A nanobody against a bacterial transcriptional activator domain-containing protein

The target is a bacterial transcriptional activator domain-containing protein from Myxococcia, possibly just one domain of it: MRTERVFDMWRRGEVTLAELRGITPAEMEAARAAAGKLMQAGALREAEEILAGLALYDPFQSATWRLLEDLYRRRGNLESARLFCDIGRAVA

The starting nanobody, numbered sequentially rather than by an antibody scheme, is: DVQLQASGGGSVQAGGSLRLSCVASQNLSSFNAVGWYRQVPGSQRERVALIVLGHIKYAGSVEGRFTISRDNAKNSIYLQMNNLKPEDSAVYYCRADKGRAYWGQGTQVTVSS

Co-folded model of the target and the binder:
């Protein structure tokens, strides 16, 4: 597939950044596991940076949104947690 | 309370096209995800197309043939279905998510050889 066609698909929302950059589901899962460990250690800011990047690169992984929901509930931001819950359910 | 009204189903021959519409009773822009699903009797509903955060995902079996879109001014979600195949025959349901999932009543699509 030609690079120009893939960039056009990305601009139209038809492919994710992970697909455009060739990031595999396994690499995404490993990063999510690292974020989960950071959350367990109370390092929420670092976990959020990883999870926000994962959501940006591929918004269709429900596990990413479930972790974001939990993180924002722990911070008391229930409006954002509700949004992440909705997205996580829709992409599941 | 949200209501979704799906329409546009019908019978077509293979290779034909149909456009499904789904009208929401509330401001569609307030929904965090919208999509189309389909179901044949005896099977579970399968996701056909989904829009979340401006990103679109299609089932592999329809990619390149189907196009989902939304028109917030008309509170409507659309599914343009081109090059239809007999395996596309199903009841099609629209879905929108805001605090919970809301479903349309479904519209039948029948594709004959």
């Amino acid at each position: 597939m030609r690079t120009e066609r893939v960039f056009d698909m990305w601009r139209r929302g038809e492919v994710t950044l992970a697909e455009l950059r060739g990031i595999t589901p396994a690499e995404m899962e490993a990063a999510r596991a690292a974020a989960g460990k950071l959350m367990q250690a109370g390092a929420l800011r670092e976990a959020e940076e990883i999870l926000a990047g994962l959501a940006l690169y591929d918004p269709f992984q429900s596990a990413t949104w479930r972790l974001l929901e939990d993180l924002y509930r722990r911070r008391g931001n229930l409006e954002s947690a509700r949004l992440f819950c909705d997205i996580g359910r829709a992409v599941a | 309370d949200v209501q979704l009204q799906a329409s546009g189903g019908g019978s077509v021959q293979a290779g034909g096209s149909l456009r499904l519409s789904c009208v929401a009773s509330q401001n569609l822009s307030s929904f965090n995800a919208v999509g189309w699903y389909r179901q044949v009797p005896g099977s579970q509903r399968e996701r056909v197309a989904l829009i979340v955060l401006g990103h679109i995902k299609y089932a592999g079996s329809v990619e390149g043939r189907f196009t989902i879109s939304r028109d917030n001014a008309k509170n409507s979600i659309y599914l343009q279905m081109n090059n239809l195949k007999p395996e596309d025959s199903a009841v099609y349901y629209c879905r929108a998510d805001k605090g919970r999932a809301y479903w349309g009543q479904g519209t039948q699509v029948t594709v004959s050889s």

All structures here are computed, and every verdict on binding comes from a predicted score for the interface, not a measurement.

Round 1. With tryptophan in place of Ala33, in the binder's CDR1, the design underperforms in silico. Alanine only grazes the target's helical Ala90, while tryptophan packs against it. But the binder's Arg47 and Leu50 lose interactions with target Val91, and its Gly99 loses a backbone hydrogen bond to target Asp86. The ring may be too bulky to fit without disturbing its surroundings. The starting design remains the incumbent, our best so far.

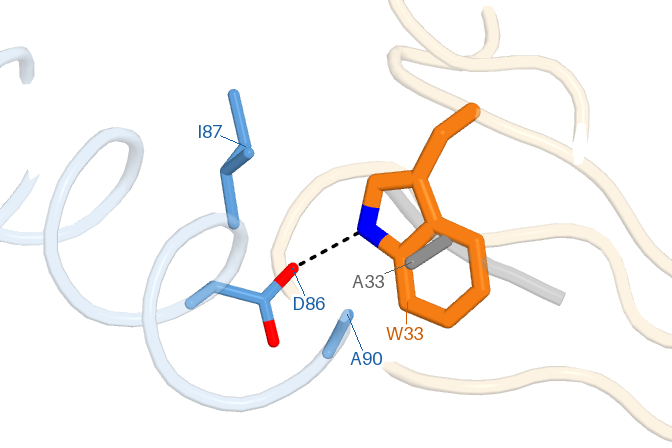
Tryptophan in place of Ala33 near target Asp86, Ile87 and Ala90, with the old side chain gray, the new one orange and the target's residues blue. The close-ups each come from a single predicted structure, whose polar contacts are dashed; a bond that most other predictions lack is treated as absent in the text.

Round 2. Threonine in place of Ile56, in CDR2, leaves the score about level. Both residues form a backbone-to-backbone hydrogen bond with Gly13, in a target loop. That bond needs no particular side chain, which probably explains the tolerance. Isoleucine stays.

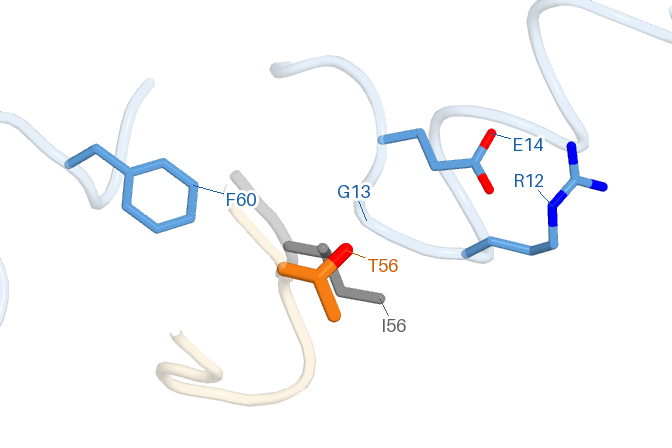
Threonine in place of Ile56, beside target Arg12, Gly13, Glu14 and Phe60.

Round 3. Tyrosine in place of Phe31 and proline in place of Ala33, both in CDR1, come with phenylalanine in place of His55 in CDR2, and the result is superior by the score. Position 31 has no steady contact either way. Proline packs on target Asp86, Ile87 and Ala90, where alanine only brushed the last. Phenylalanine keeps histidine's contacts with target Pro59 and Phe60 and adds Leu56, a nonpolar patch that should suit it. Some contacts go, including the bond to target Gly13. We cannot yet divide the credit, and all three mutations enter the incumbent.

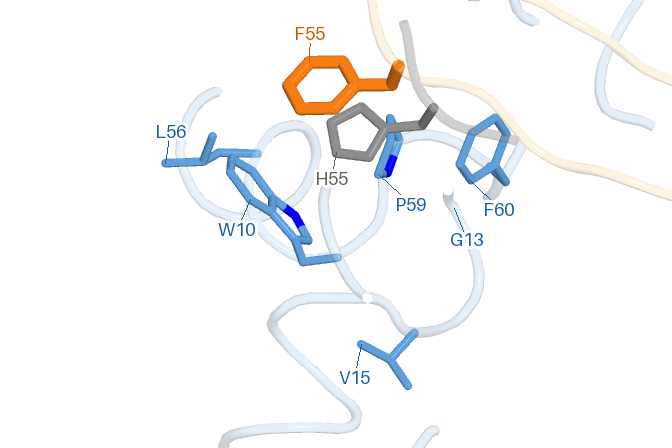
Phenylalanine in place of His55, with target Trp10, Leu56, Pro59 and Phe60.

Round 4. Aspartate in place of Asn32, in CDR1, performs about like the incumbent in silico. Each only skims target Leu83 and Asp86, so the added negative charge may be too loosely engaged to matter. The mutation is not kept.

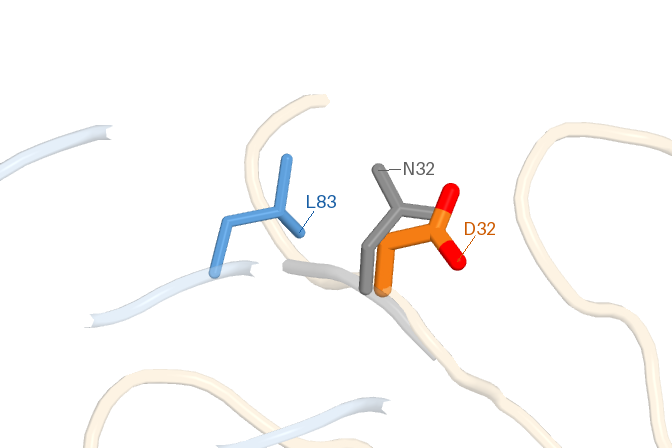
Aspartate in place of Asn32, near target Leu83.

Round 5. Alanine returns in place of Pro33, and the design is inferior by the score. Packing on target Asp86, Ile87 and Ala90 shrinks to a faint touch on Ala90. The binder's Asn32 gains contacts with target Leu83 and Asp86, including a hydrogen bond, without making up the difference. This isolates proline as a contributor, plausibly because its compact ring fills space that alanine leaves open. We keep it.

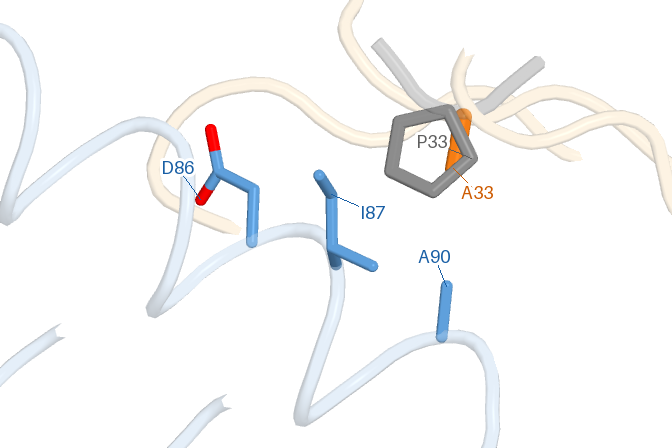
Alanine in place of Pro33, facing target Asp86, Ile87 and Ala90.

Round 6. Leucine in place of Asn32, histidine in place of Phe55 and phenylalanine in place of Arg95 together underperform by a wide margin in silico. Leucine is as peripheral as asparagine was, and histidine gives up target Leu56. In CDR3, phenylalanine packs on target Ala90, whereas arginine sat near the like charge of target Arg89. The binder's Pro33 and Val52 also lose packing on target Asp86 and Ile87, respectively. No single mutation can be blamed, and none is retained.

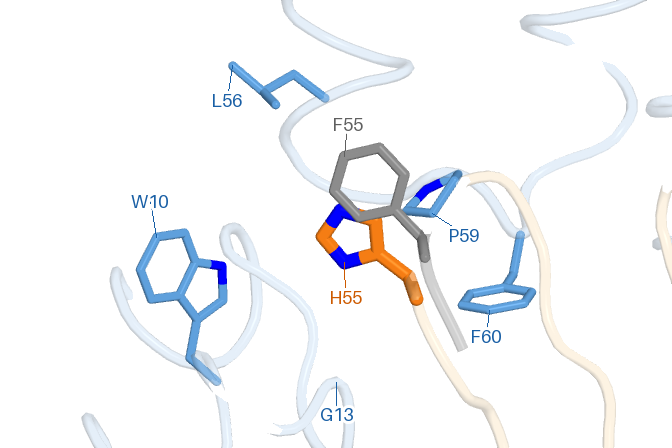
Histidine in place of Phe55, with target Trp10, Leu56, Pro59 and Phe60.

Round 7. Tyrosine in place of Arg95, on its own, is far inferior by the score. The complex cannot be modelled with confidence, so there are no new contacts to read. Removing a positive charge near target Arg89 might sound helpful, yet both designs with an aromatic ring here fare badly. Arginine may support the shape of CDR3, though the contacts do not establish that. It stays.

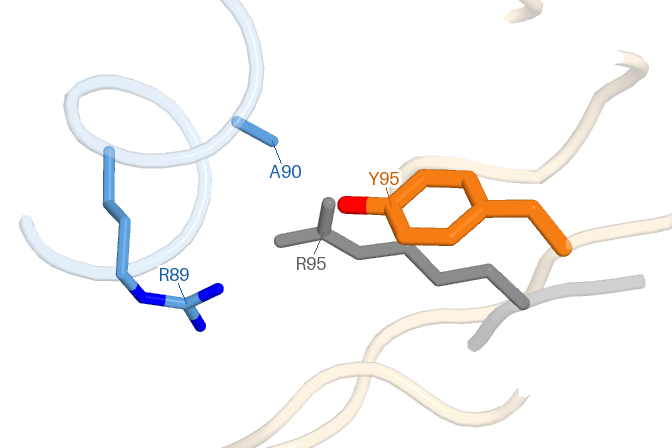
Tyrosine in place of Arg95, near target Arg89 and Ala90.

Round 8. The design with alanine in place of Pro33, tyrosine in place of Phe55 and glycine in place of Arg100 underperforms in silico. Alanine again loses proline's packing, and tyrosine holds target Pro59 and Phe60 but not Leu56. In CDR3, glycine makes a backbone hydrogen bond to target Asp86, where arginine only grazed Asp86 and Arg89. Losing proline is already known to hurt, so we learn little about the other two mutations. The incumbent stands.

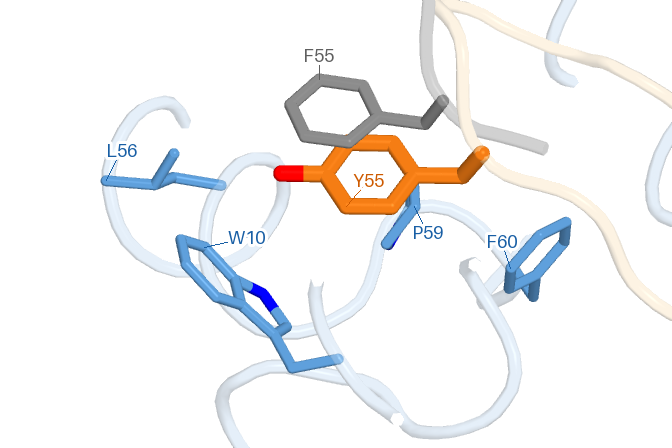
Tyrosine in place of Phe55, with target Trp10, Leu56, Pro59 and Phe60.

Round 9. Valine in place of Lys98, in CDR3, outperforms the incumbent in silico. Neither side chain does more than brush target Asp86. The differences lie elsewhere: the binder's Tyr31 now packs on target Leu83, its Asp97 no longer crowds the like-charged target Asp86, and its Val52 loses target Phe60. A shorter, branched residue may settle the loops differently, which would make the benefit indirect. Valine is carried forward.

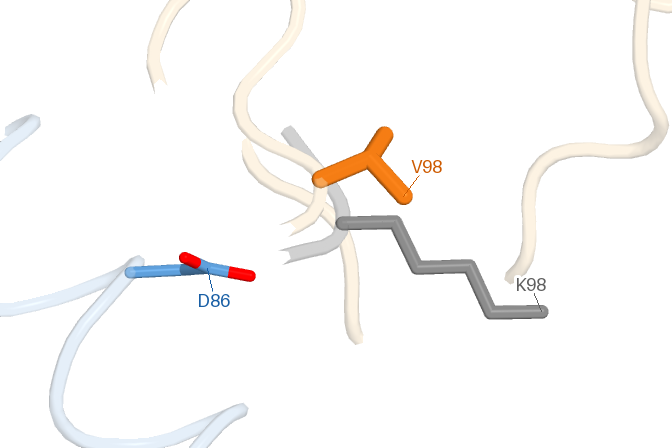
Valine in place of Lys98, near target Asp86.

Round 10. Isoleucine in place of Leu53, aspartate in place of Val98 and lysine in place of Gly99 give a design far inferior by the score. No reliable arrangement of the complex emerges. In the incumbent, Leu53 of CDR2 packs on target Trp65 and Ile87, Val98 skims target Asp86, and the backbone of Gly99 hydrogen-bonds to that aspartate. Altered branching, charge repulsion or the loss of glycine's flexibility could each be responsible. All three mutations are dropped.

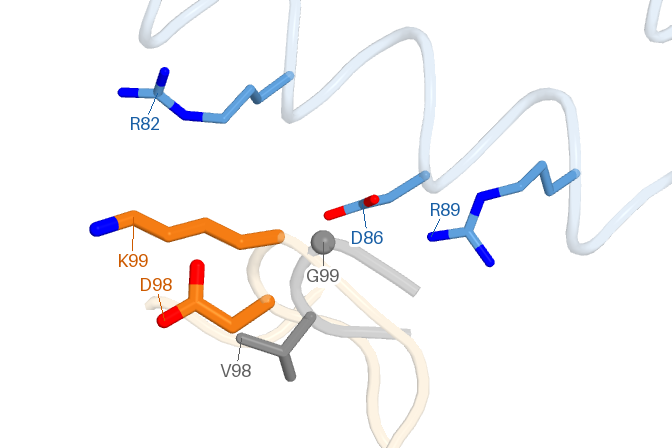
Aspartate in place of Val98 and lysine in place of Gly99, near target Arg82, Asp86 and Arg89.

Round 11. Next come histidine in place of Asn32, tyrosine in place of Val52 and tryptophan in place of Phe55, and the design underperforms heavily in silico. Histidine remains peripheral. In CDR2, valine packed on target Ile87, while tyrosine also reaches Pro59, Phe60, Trp65 and Val91 and hydrogen-bonds to the Pro59 backbone. Tryptophan keeps target Pro59 but loses Phe60. The two larger rings may compete for one surface, although neither is tested alone. Wider contact does not guarantee better predicted binding, and the incumbent holds.

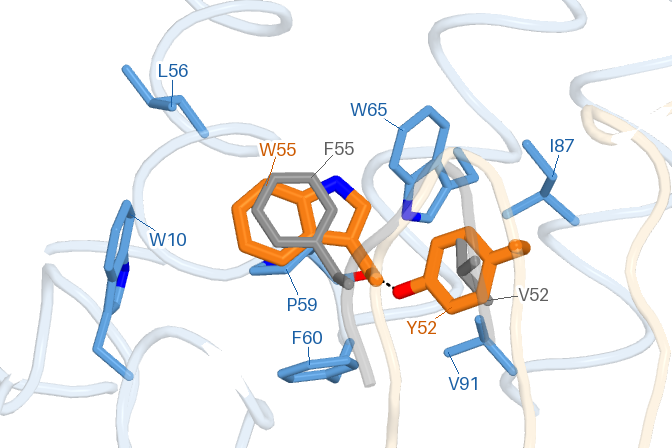
Tyrosine in place of Val52 and tryptophan in place of Phe55, with target Pro59, Phe60, Trp65, Ile87 and Val91.

Round 12. The score hardly moves with glutamine in place of Ala101, in CDR3. Both residues make only glancing contact with target Arg89, and the longer polar side chain finds no steady partner. We stay with alanine.

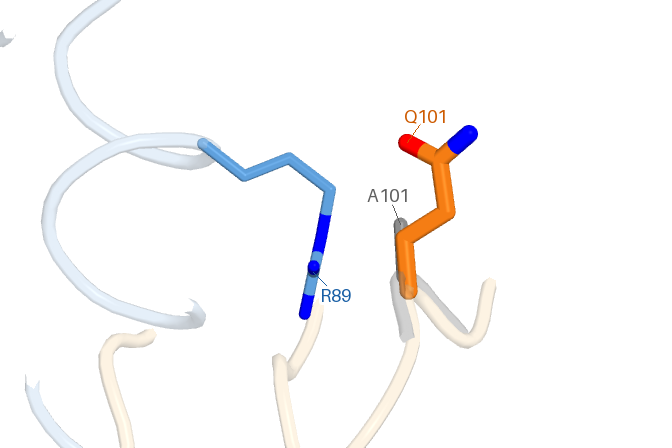
Glutamine in place of Ala101, near target Arg89.

Round 13. Arginine in place of Asn32 roughly ties with the incumbent in silico. It turns a marginal contact into a salt bridge with target Asp86. Meanwhile, the binder's Asp97 shifts its packing from that aspartate to target Ala90, and its Val52 trades target Ile87 for Phe60. Since neither charge helps at position 32, charge pairing seems to matter little here. Arginine is not adopted.

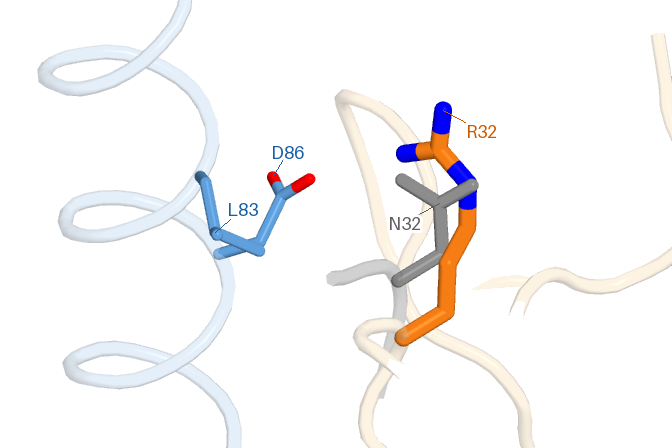
Arginine in place of Asn32, beside target Leu83 and Asp86.

Round 14. With threonine in place of Pro33, the design is about equal by the score. Threonine packs on target Ala90 without proline's contacts to Asp86 and Ile87, and the binder's Val52 regains target Phe60. So the ring itself appears dispensable. Taken with alanine and tryptophan, this suggests that position 33 needs enough bulk to meet Ala90, but not much more. Proline remains.

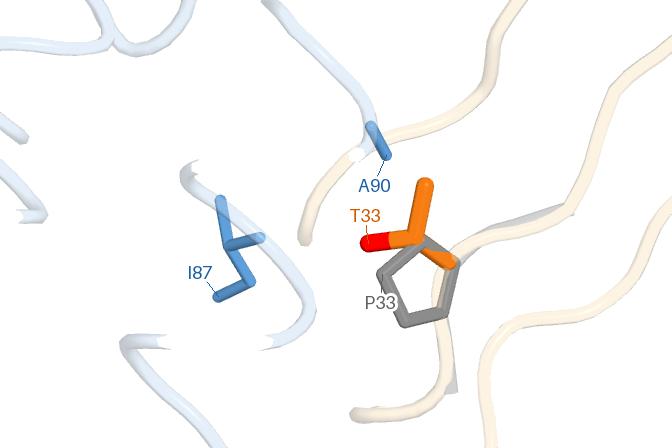
Threonine in place of Pro33 near target Ile87 and Ala90, with the old binder laid onto the new pose.

Round 15. Lysine in place of Asp97, in CDR3, underperforms drastically in silico. Aspartate packed on target Asp86 and formed a salt bridge with target Arg89, whereas lysine yields no trustworthy model of the complex. Reversing the charge probably turns attraction into repulsion, with the binder's Arg95 already close to that same arginine. Aspartate is retained.

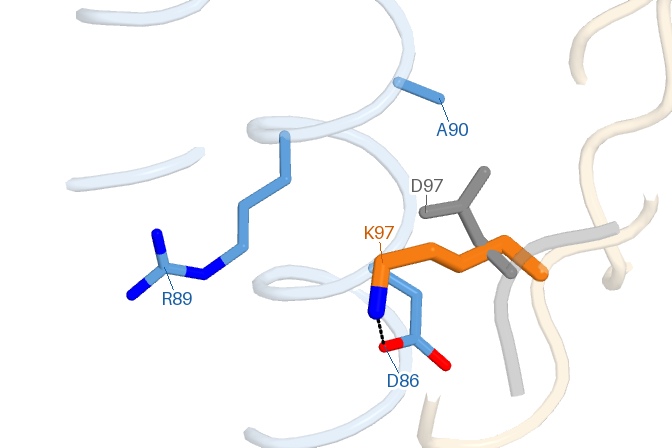
Lysine in place of Asp97, near target Asp86, Arg89 and Ala90.

Round 16. Alanine in place of Asn32 proves superior by the score. Asparagine grazed target Leu83 and Asp86, and alanine has no steady contact at all. Elsewhere, the binder's Val52 adds target Phe60 and its Asp97 adds target Ala90. Arginine brought those gains too, but lost other packing. A small residue may simply let its neighbours seat more fully. Alanine joins the incumbent.

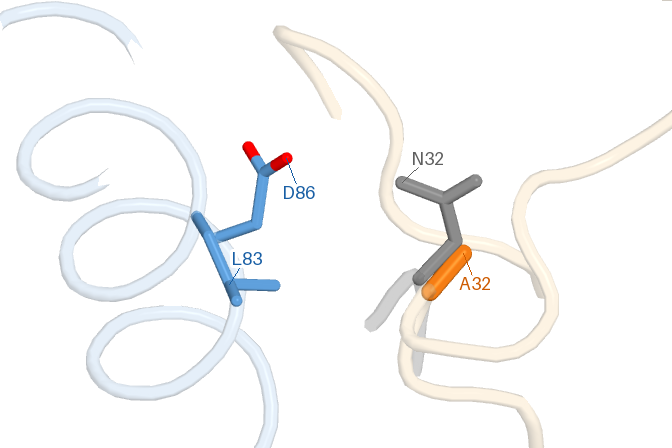
Alanine in place of Asn32, near target Leu83 and Asp86.

Round 17. Alanine in place of Pro33, now in this updated background, is inferior by the score. Once more, packing on target Asp86, Ile87 and Ala90 dwindles to a light touch on Ala90. The need to fill this space appears to survive the mutations at binder positions 32 and 98, and proline stays.

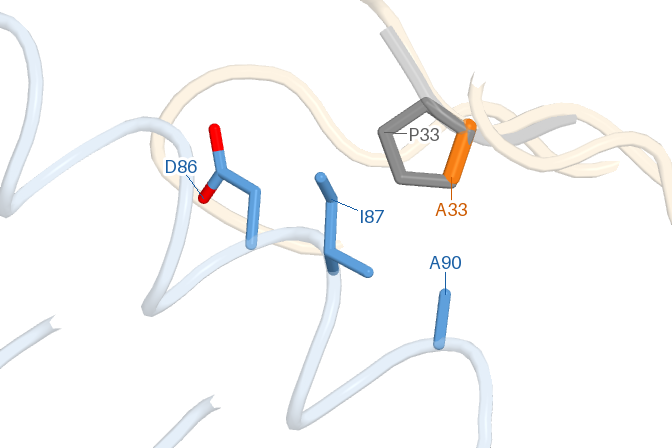
Alanine in place of Pro33, opposite target Asp86, Ile87 and Ala90.

Round 18. Serine in place of Asp97 underperforms the incumbent in silico. It still packs on target Asp86 but loses Ala90 and the salt bridge with Arg89. Removing the negative charge hurts, and reversing it hurt greatly, which supports the inference that this charge pair matters. We keep aspartate.

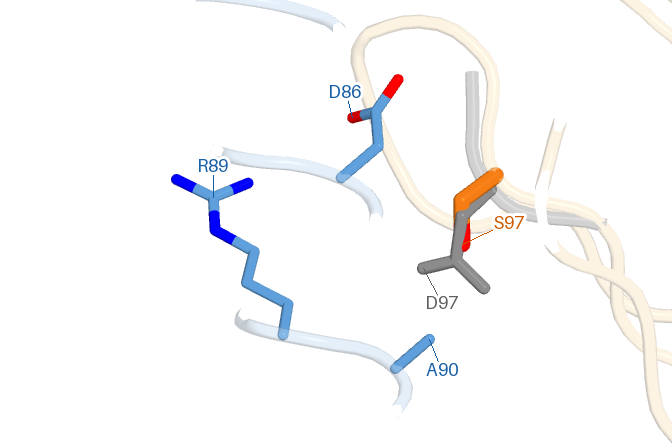
Serine in place of Asp97, near target Asp86, Arg89 and Ala90.

The best design overall is the one from round 16: DVQLQASGGGSVQAGGSLRLSCVASQNLSSYAPVGWYRQVPGSQRERVALIVLGFIKYAGSVEGRFTISRDNAKNSIYLQMNNLKPEDSAVYYCRADVGRAYWGQGTQVTVSS

It differs from the start by Tyr31, Ala32, Pro33, Phe55 and Val98. It is far superior by the score, and its interface is predicted with confidence.

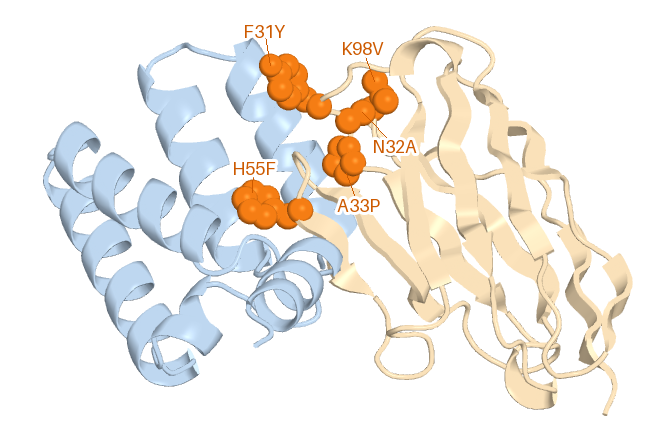
The whole final complex, with the target pale blue, the binder pale orange and the side chains that differ from the start as orange spheres.

So what does this target want from a binder? The predictions favor nonpolar packing across its Pro59–Phe60 loop and its helical Trp65, Ile87, Ala90 and Val91. The binder's Leu50, Val52, Leu53 and Phe55 supply much of this, with Phe55 also reaching target Trp10 in the final model. Binder Lys57 lies against target Phe60, and Tyr31 against target Leu83. Backbone hydrogen bonds complete the interface, from binder Arg47 to the target's last three residues, Ile56 to target Gly13, and Gly99 to the target's Asp86. Most of these residues are never varied alone, so their importance rests on the modelled contacts.

The single mutations give firmer guidance. The predictions favor aspartate at binder position 97, opposite target Arg89, and a compact residue such as proline or threonine at 33, against target Ala90. They also favor alanine at 32, valine over lysine at 98, and keeping Arg95 despite its like-charged neighbour. They argue against alanine or tryptophan at 33, lysine or serine at 97, an aromatic ring at 95 and, less certainly, enlarging positions 52 and 55 together.